Client: The target is a DNA-directed DNA polymerase from Deinococcus, or possibly one domain of it: MSYCKSLSKLASGQHKPDGLTVILPADADAVTAALPIEAFYGIGPKTAERLNALDVHTGQDLRRFSLQELQQRFGKVGQHYYNIVRGIDERPVDPSDDRKSVGSEDTFESDIRDLQLLQHTLADIAGRTAARLAHHHFAGRTITLKINFANFQQLTRQTTLPVALSTPEALHRVAVLLLTPALLQGRAVRLLGITVSALQDADQLPAQPALFQDV

The starting design is a 94-residue minibinder: SREARRAAALFEDLLLRYMELDVEIQDRADQPEHANLFDELEQNPEFQAKLQRLNALFEEFAAAILNGDYSNVDSYTAQIRQLLREMTEIMRSQ

This is the structural model for those sequences.
Amino acid sequence: MSYCKSLSKLASGQHKPDGLTVILPADADAVTAALPIEAFYGIGPKTAERLNALDVHTGQDLRRFSLQELQQRFGKVGQHYYNIVRGIDERPVDPSDDRKSVGSEDTFESDIRDLQLLQHTLADIAGRTAARLAHHHFAGRTITLKINFANFQQLTRQTTLPVALSTPEALHRVAVLLLTPALLQGRAVRLLGITVSALQDADQLPAQPALFQDV
Amino acid sequence: SREARRAAALFEDLLLRYMELDVEIQDRADQPEHANLFDELEQNPEFQAKLQRLNALFEEFAAAILNGDYSNVDSYTAQIRQLLREMTEIMRSQ
Repeated sequence: MSYCKSLSKLASGQHKPDGLTVILPADADAVTAALPIEAFYGIGPKTAERLNALDVHTGQDLRRFSLQELQQRFGKVGQHYYNIVRGIDERPVDPSDDRKSVGSEDTFESDIRDLQLLQHTLADIAGRTAARLAHHHFAGRTITLKINFANFQQLTRQTTLPVALSTPEALHRVAVLLLTPALLQGRAVRLLGITVSALQDADQLPAQPALFQDV
Repeated sequence: SREARRAAALFEDLLLRYMELDVEIQDRADQPEHANLFDELEQNPEFQAKLQRLNALFEEFAAAILNGDYSNVDSYTAQIRQLLREMTEIMRSQ
């Protein structure tokens, strides 16, 4: 199995959440400061409207409030707001939604060597993966390509993006970029797979422009 | 809106360039003569500073798009492109 690293893992002093519903890392201050208030766990649309009325739109804005101020304004829930913008989550994870990754794969009837054909086969895999993401209301920031070669070697390659993806077109485009001639080294491929991880609840994401439409 | 579509297209192009750099690092690091590339980049202060700036700019640009603020789209695009070029040069010089 090939060990993959990415640009996001090269950043000194930067840590990624282990799971979206469990822990916000304590050392992710810059990341949480820039997030829209709606992106925080436990802040729904009505709460976001109240915070926006106080001119609070980002984690940085909310961090300006002391614990005492938040408790005075919001009562007991003020402790929760204080904690979540600092990467502290005191509440249990919803056990009905503890999935860490979503993916699909195909084993080919005949092994494939041609790069363009392999790239084309990824479209169907991307479509099924996106449908499973949609079924669970997920988007994810990490896309992993899985390859099994005819010679029984296996490897994976991944990339982590600054935004979460969920559409067939976006997943296909990323998977095609990951699948390079240098990775294949002329070997015939028996299986391709796409896995999406670093999942976020798509219903709680801010509205985003459509990405990778009509590529 | 036309501005929103243009901003999304520019952001998409920047993501593609980001991924191209990431994939080039990975392909290069698989070569025996560059087996230490990740360690060299991790220990390179200039590369790390540019990577931190790059991540911050992506976050700012995404937040601007989400808020419907397109006034700085060209500035974000130019700065991110320049950083990606500079980081690519540093990586290739290792």

How does it sit?

Consultant: Every structure here, and every gain, loss or tie, is a computed estimate rather than a measurement. The binder's first helix makes most of the contacts. Its F11, L15, L16, M19 and V23 cover a largely hydrophobic target surface that includes L161, P162, V163, L177, L178 and F212. Its E12, D22 and Q26 form hydrogen bonds, while D27 and D30 make salt bridges to the target's R157. The second and third helices add contacts near the target's two ends.

Client: The first candidate changes the binder's L21, which rests on target L7, and V23, which rests on target L178. What do L21S and V23T do?

Consultant: Predicted binding is much weaker. The binder shifts, S21 has no lasting partner, and T23 only grazes target T180. Polar side chains probably serve these two hydrophobic contacts poorly.

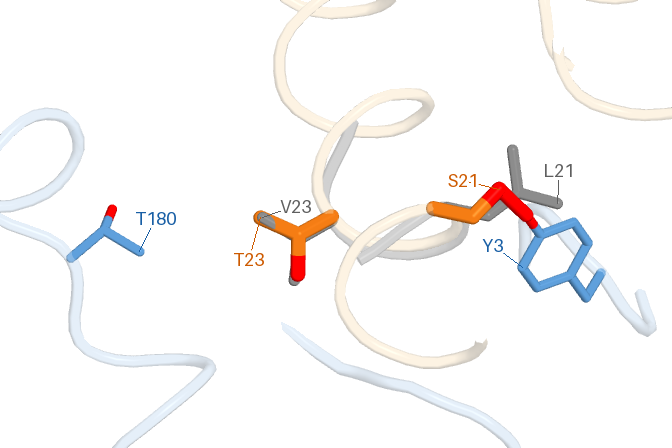
L21S and V23T near target Y3 and T180, with the old binder overlaid on the new pose; old side chains are gray, new ones orange and target residues blue. These views use one predicted model apiece and draw its polar contacts as dashes; the discussion ignores those that don't recur across predictions.

Client: What about E12M with D22N? E12 lies against target F212 and hydrogen-bonds to its backbone. D22 touches target S6 and L7, and bonds to T159 and the L7 backbone.

Consultant: The pair is predicted to weaken binding sharply. No reliable placement emerges, so there are no new contacts to read. Removing two hydrogen-bonding carboxylates may leave the helix poorly anchored.

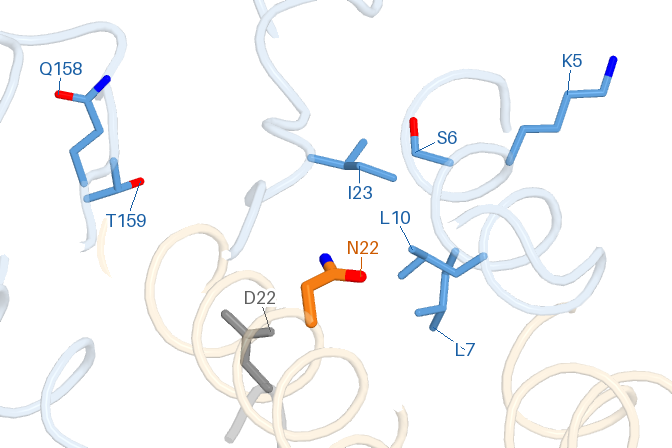
D22N, with target S6, L7 and T159.

Client: And E12Y, at that same F212 contact, with F58T, where the binder's ring meets target P162?

Consultant: It underperforms in silico. Y12 spreads across target V163, P209, L211 and F212 but lacks the backbone bond, and T58 scarcely reaches P162. Binder Y18 and I65 also lose target L161 and P209, respectively. The added packing apparently cannot cover those losses.

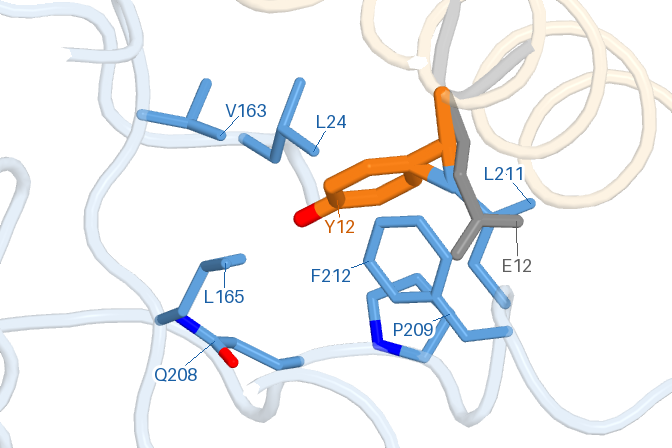
E12Y by target V163, P209, L211 and F212, with the old binder overlaid on the new pose.

Client: L16 sits against target R173 and F212. Suppose L16F comes with D22A, at the T159 and L7 contact.

Consultant: Predicted binding is far weaker, and the binder docks differently. F16 meets target R173, V174 and L177, while A22 meets target L10 and V22. Alanine cannot make aspartate's side-chain bonds, though the bulkier ring could also drive the move.

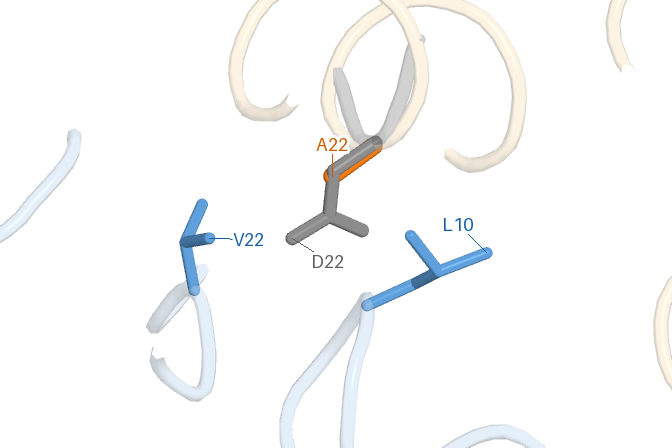
D22A by target L10 and V22, with the old binder overlaid on the new pose.

Client: How about Q26G and N55D? Q26 lies along target R157 and bonds to the Q158 backbone; N55 just brushes target A11.

Consultant: This candidate underperforms badly in silico. Neither new residue holds a contact. Glycine removes a bond to the target's strand and tends to destabilize helices, making it the likelier cause.

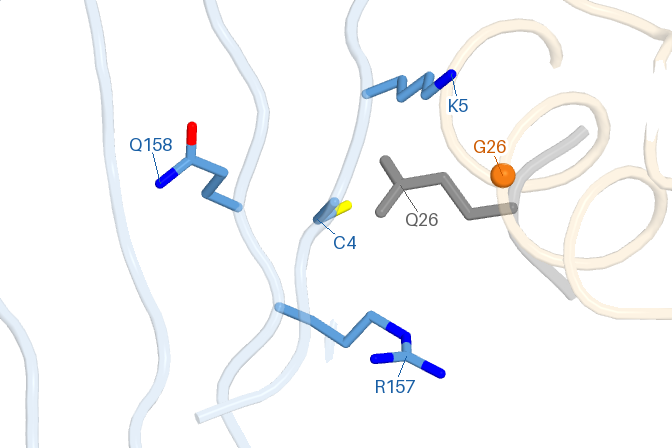
Q26G, with target R157 and Q158.

Client: Next is E12L, at target F212, with E20P, where the glutamate has no regular target partner.

Consultant: Predicted binding is much weaker, with no trustworthy docking. Leucine has no hydrogen-bonding side chain, and proline may disrupt the main binding helix even from a position outside the interface.

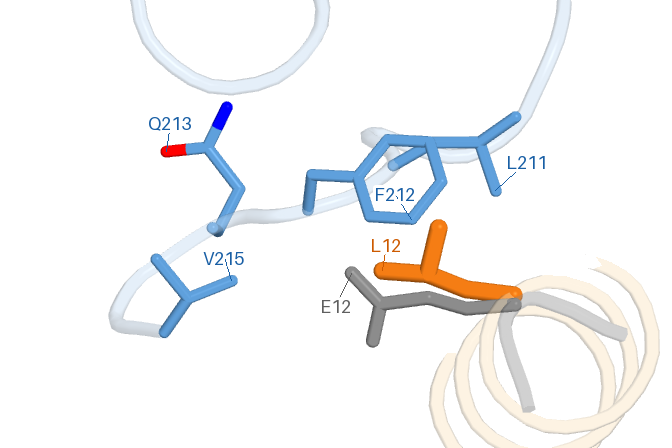
E12L by target L211 and F212, with the variant overlaid on the earlier pose.

Client: F38, in the second helix, contacts target K5 and L10. What if F38Q joins N55D, at the light A11 contact?

Consultant: That is predicted to strengthen binding, and it becomes the current lead. The binder shifts, with Q38 just brushing target K9 and D55 brushing target C4. Such faint contacts don't explain the gain, but the phenylalanine appears dispensable.

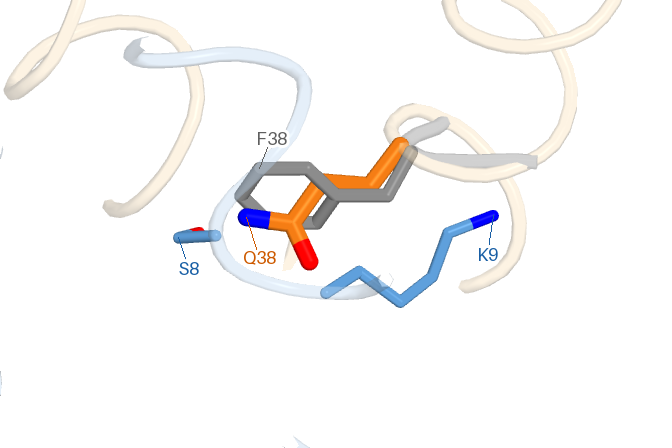
F38Q by target S8 and K9, with the old binder overlaid on the new pose.

Client: On that lead, how do E12V and I65R fare? E12 still bonds to target F212, and I65 leans on target P209.

Consultant: They underperform in silico. V12 touches target L211 and F212 without the hydrogen bond, and R65 finds no stable partner. In the shifted pose, binder L21 and D22 regain contacts around target S6 and L7, evidently too little compensation.

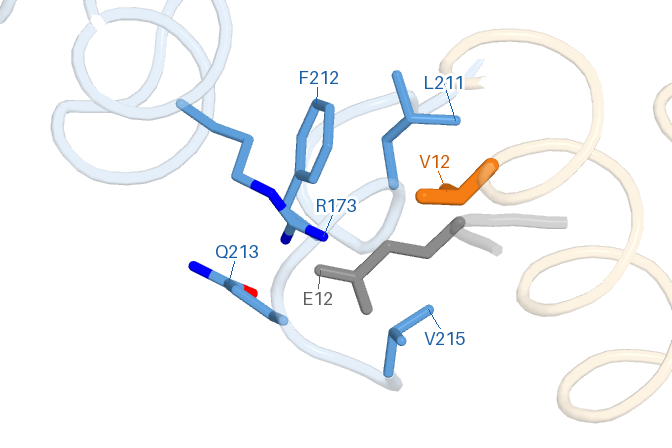
E12V, with target L211 and F212.

Client: Consider D55E and A62M. The old residues only skim target C4 and V163, respectively.

Consultant: Predicted binding is essentially unchanged, so the current lead stays. The pose moves, E55 holds no contact, and M62 skims target V163 and P209. Both positions seem peripheral here.

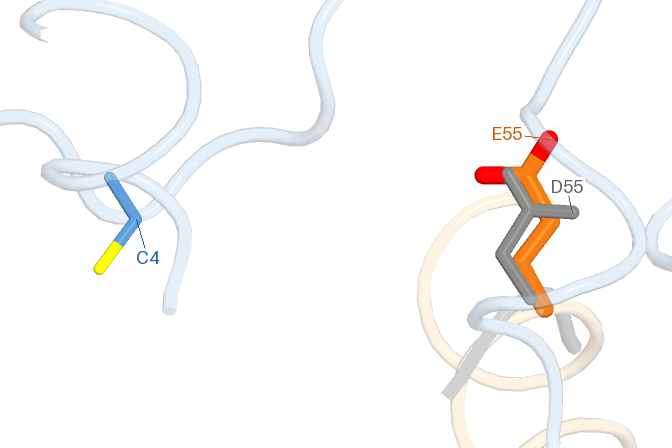
D55E, with target C4.

Client: M19 nestles among target L161, V174, L177 and F212, while F47 now has no consistent target contact. What of M19F with F47A?

Consultant: They are predicted to weaken binding greatly. The binder shifts, and F19 leaves F212 while adding target T159 and L178; A47 stays off the target. The ring may be too bulky, or losing F47 may loosen the binder's own fold.

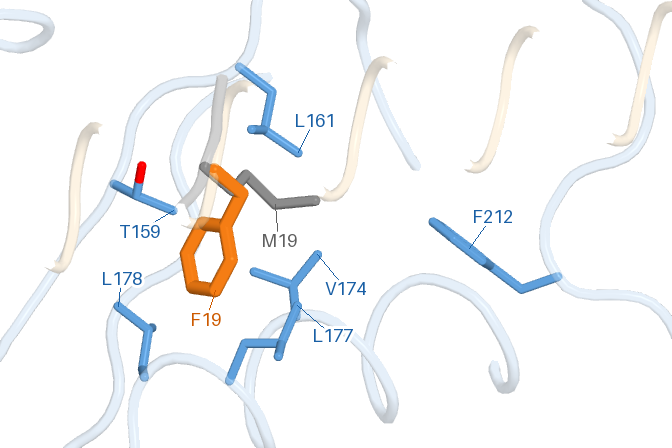
M19F among target T159, L161, V174, L177, L178 and F212.

Client: And E12I with V23I, at the contacts with target F212 and L178?

Consultant: Predicted binding is far weaker, and no dependable pose appears. Another nonpolar residue at binder position 12 forfeits the hydrogen bond, although crowding at 23 could contribute.

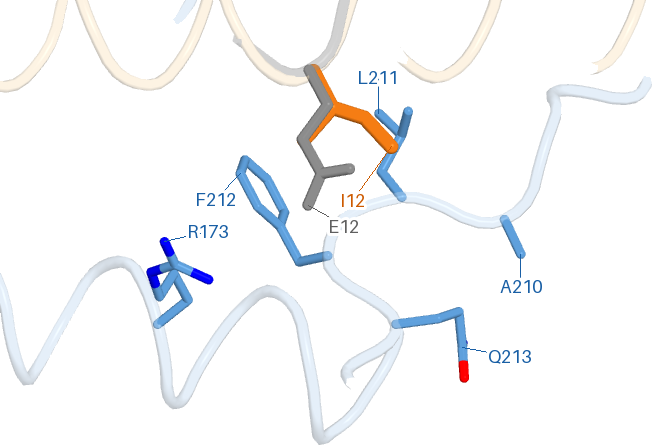
E12I by target L211 and F212, with the variant overlaid on the earlier pose.

Client: D39 makes no persistent target contact, and F58 rests on target P162. What happens with D39I and F58Y?

Consultant: They perform about the same in silico and aren't kept. I39 stays clear, and Y58 preserves the P162 contact, suggesting either ring suits that proline. A shift adds contacts with target M1 and Y3, without evident benefit.

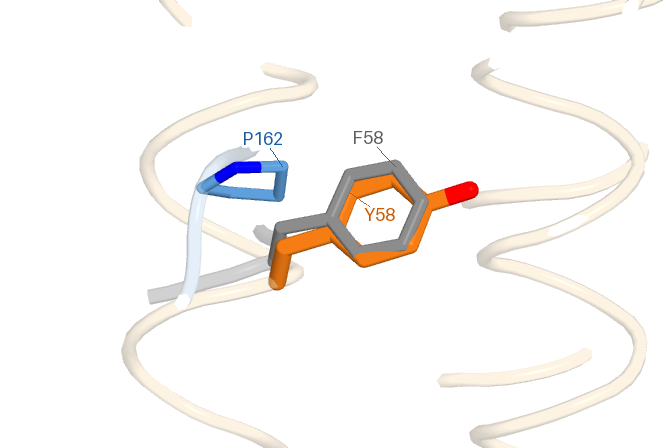
F58Y, with target P162.

Client: Take Q26W, at target R157 and Q158, with E33L, in a binder loop that has no steady hold on the target.

Consultant: Predicted binding is much weaker. The pose shifts, yet W26 retains both the R157 contact and the Q158 backbone bond, and L33 remains unengaged. The contacts leave this loss unexplained.

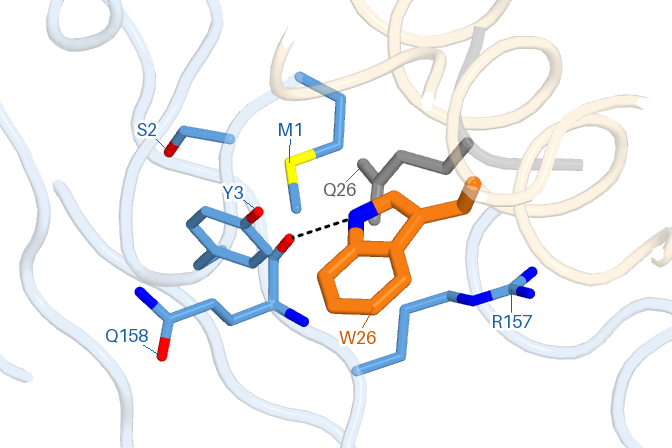
Q26W, with target R157 and Q158.

Client: What about Q26N at that spot, with Q48K? Q48 has no regular target partner in the current lead.

Consultant: It underperforms heavily in silico. N26 hardly reaches R157 or Q158, and K48 gains no partner. As the binder shifts, its V23 loses target L178, and D27 loses target A182 and its T180 bond. Asparagine may be too short, though tryptophan suggests reach alone isn't enough.

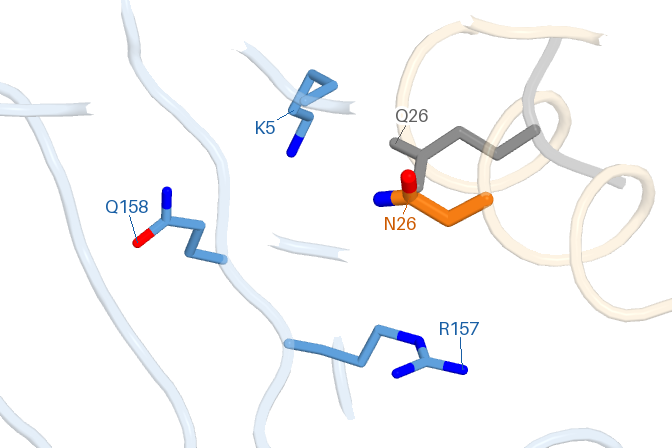
Q26N, with target R157 and Q158.

Client: How do L16M and D22N compare? L16 touches target R173 and F212, and D22 now bonds only to target T159.

Consultant: They are predicted to weaken binding substantially. In a shifted pose, M16 trades F212 for target L177, and N22 merely brushes T159. The links from V23 to target L178 and D27 to target T180 also go. An amide may not substitute for this carboxylate, but neither change appears alone.

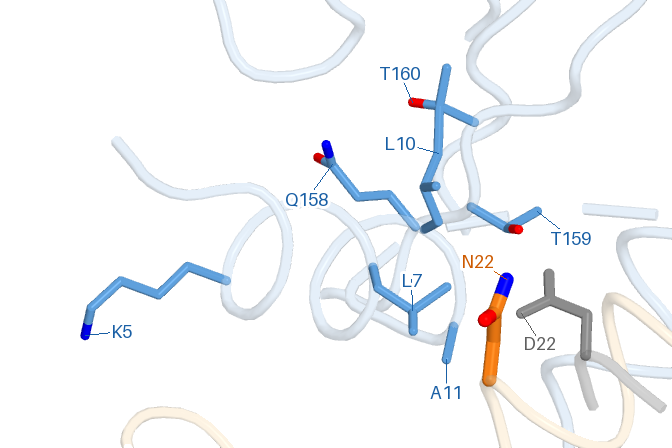
D22N, with target Q158, T159 and T160.

Client: D27 pairs with target R157, bonds to T180 and touches A182. Suppose D27S comes with F47L, currently off the interface.

Consultant: Predicted binding is far weaker. Neither new residue holds the target, the pose shifts, and binder V23 loses target L178. Short, neutral serine cannot form the salt bridge, a plausible cause.

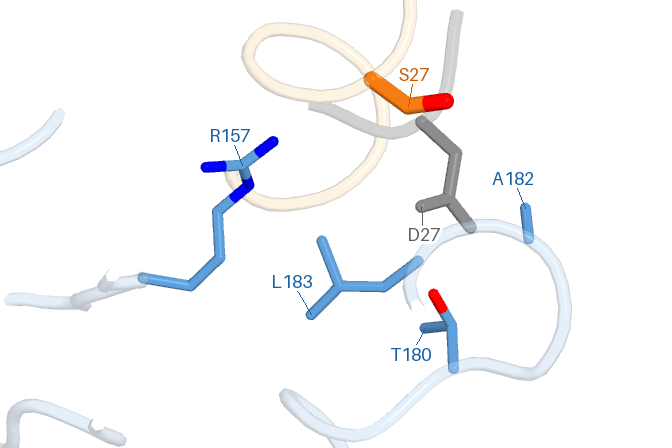
D27S, with target R157, T180 and A182.

Client: What of E12D, at the bond to target F212, with M19I, among target L161, V174, L177 and F212?

Consultant: This candidate outperforms the current lead in silico and replaces it. D12 keeps the F212 bond and adds target L211, while I19 touches just L161 and L177. A shift brings binder L15, L21 and D22 onto target L161, L7 and S6, respectively. Shorter side chains of similar chemistry may seat the helix better, though the credit can't be divided.

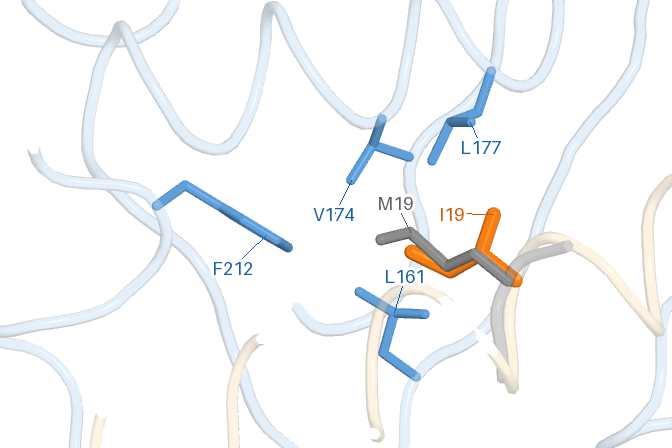
M19I, with target L161, V174, L177 and F212.

Client: A4 has no stable target contact, and L66 rests on target P206. What do A4Y and L66G do?

Consultant: Predicted binding is stronger, and both are carried forward. Y4 lies on target P209 and bonds to the A210 backbone, while G66 lightly touches target A207 through P209. The pose shifts, gaining contacts with target M1 and S2 and losing some with L7, L161 and L211. Tyrosine plausibly adds an anchor, and glycine may make room.

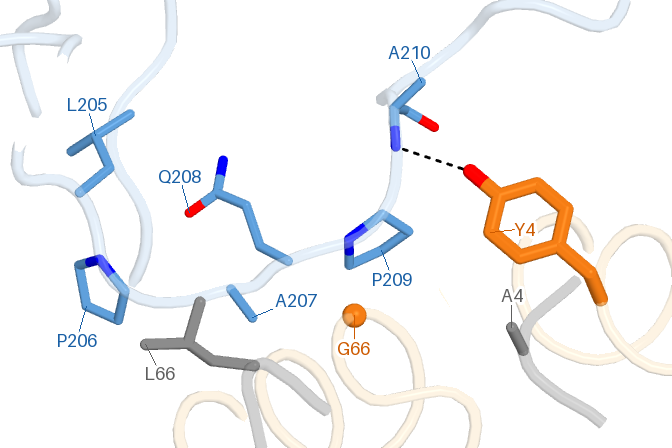
A4Y and L66G, with target P206 through A210.

Client: Which design comes out best overall?

Consultant: That one, with a confidently modelled interface and far stronger predicted binding than the start. It carries A4Y, E12D, M19I, F38Q, N55D and L66G: SREYRRAAALFDDLLLRYIELDVEIQDRADQPEHANLQDELEQNPEFQAKLQRLDALFEEFAAAIGNGDYSNVDSYTAQIRQLLREMTEIMRSQ

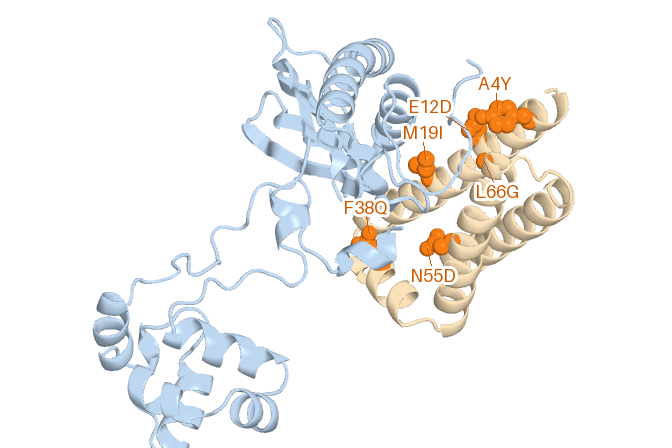
The final complex, with the target pale blue, the binder pale orange and side chains that differ from the start as orange spheres.

Client: So what does this target want from a binder?

Consultant: The predictions favor an unbroken helix with a hydrophobic face and well-placed polar anchors. Binder F11, L15, L16, Y18, I19 and V23 cover the target surface around L161 to V163, L177, L178 and F212, with moderately sized aliphatic residues preferred at 16, 19 and 23.

For anchors, they favor an acid at binder position 12 for the target's F212 backbone, aspartate at 22 for target T159, glutamine at 26 for the target's Q158 backbone, and acids at 27 and 30 for target R157. At the edges, an aromatic ring at 58 suits target P162, while tyrosine at 4 and isoleucine at 65 suit target P209.

Because changes come in pairs, these preferences are inferences. Still, the predictions argue against trading those anchors for hydrophobic or neutral substitutes, making 21 and 23 polar, or putting proline or glycine in the middle of the binding helix.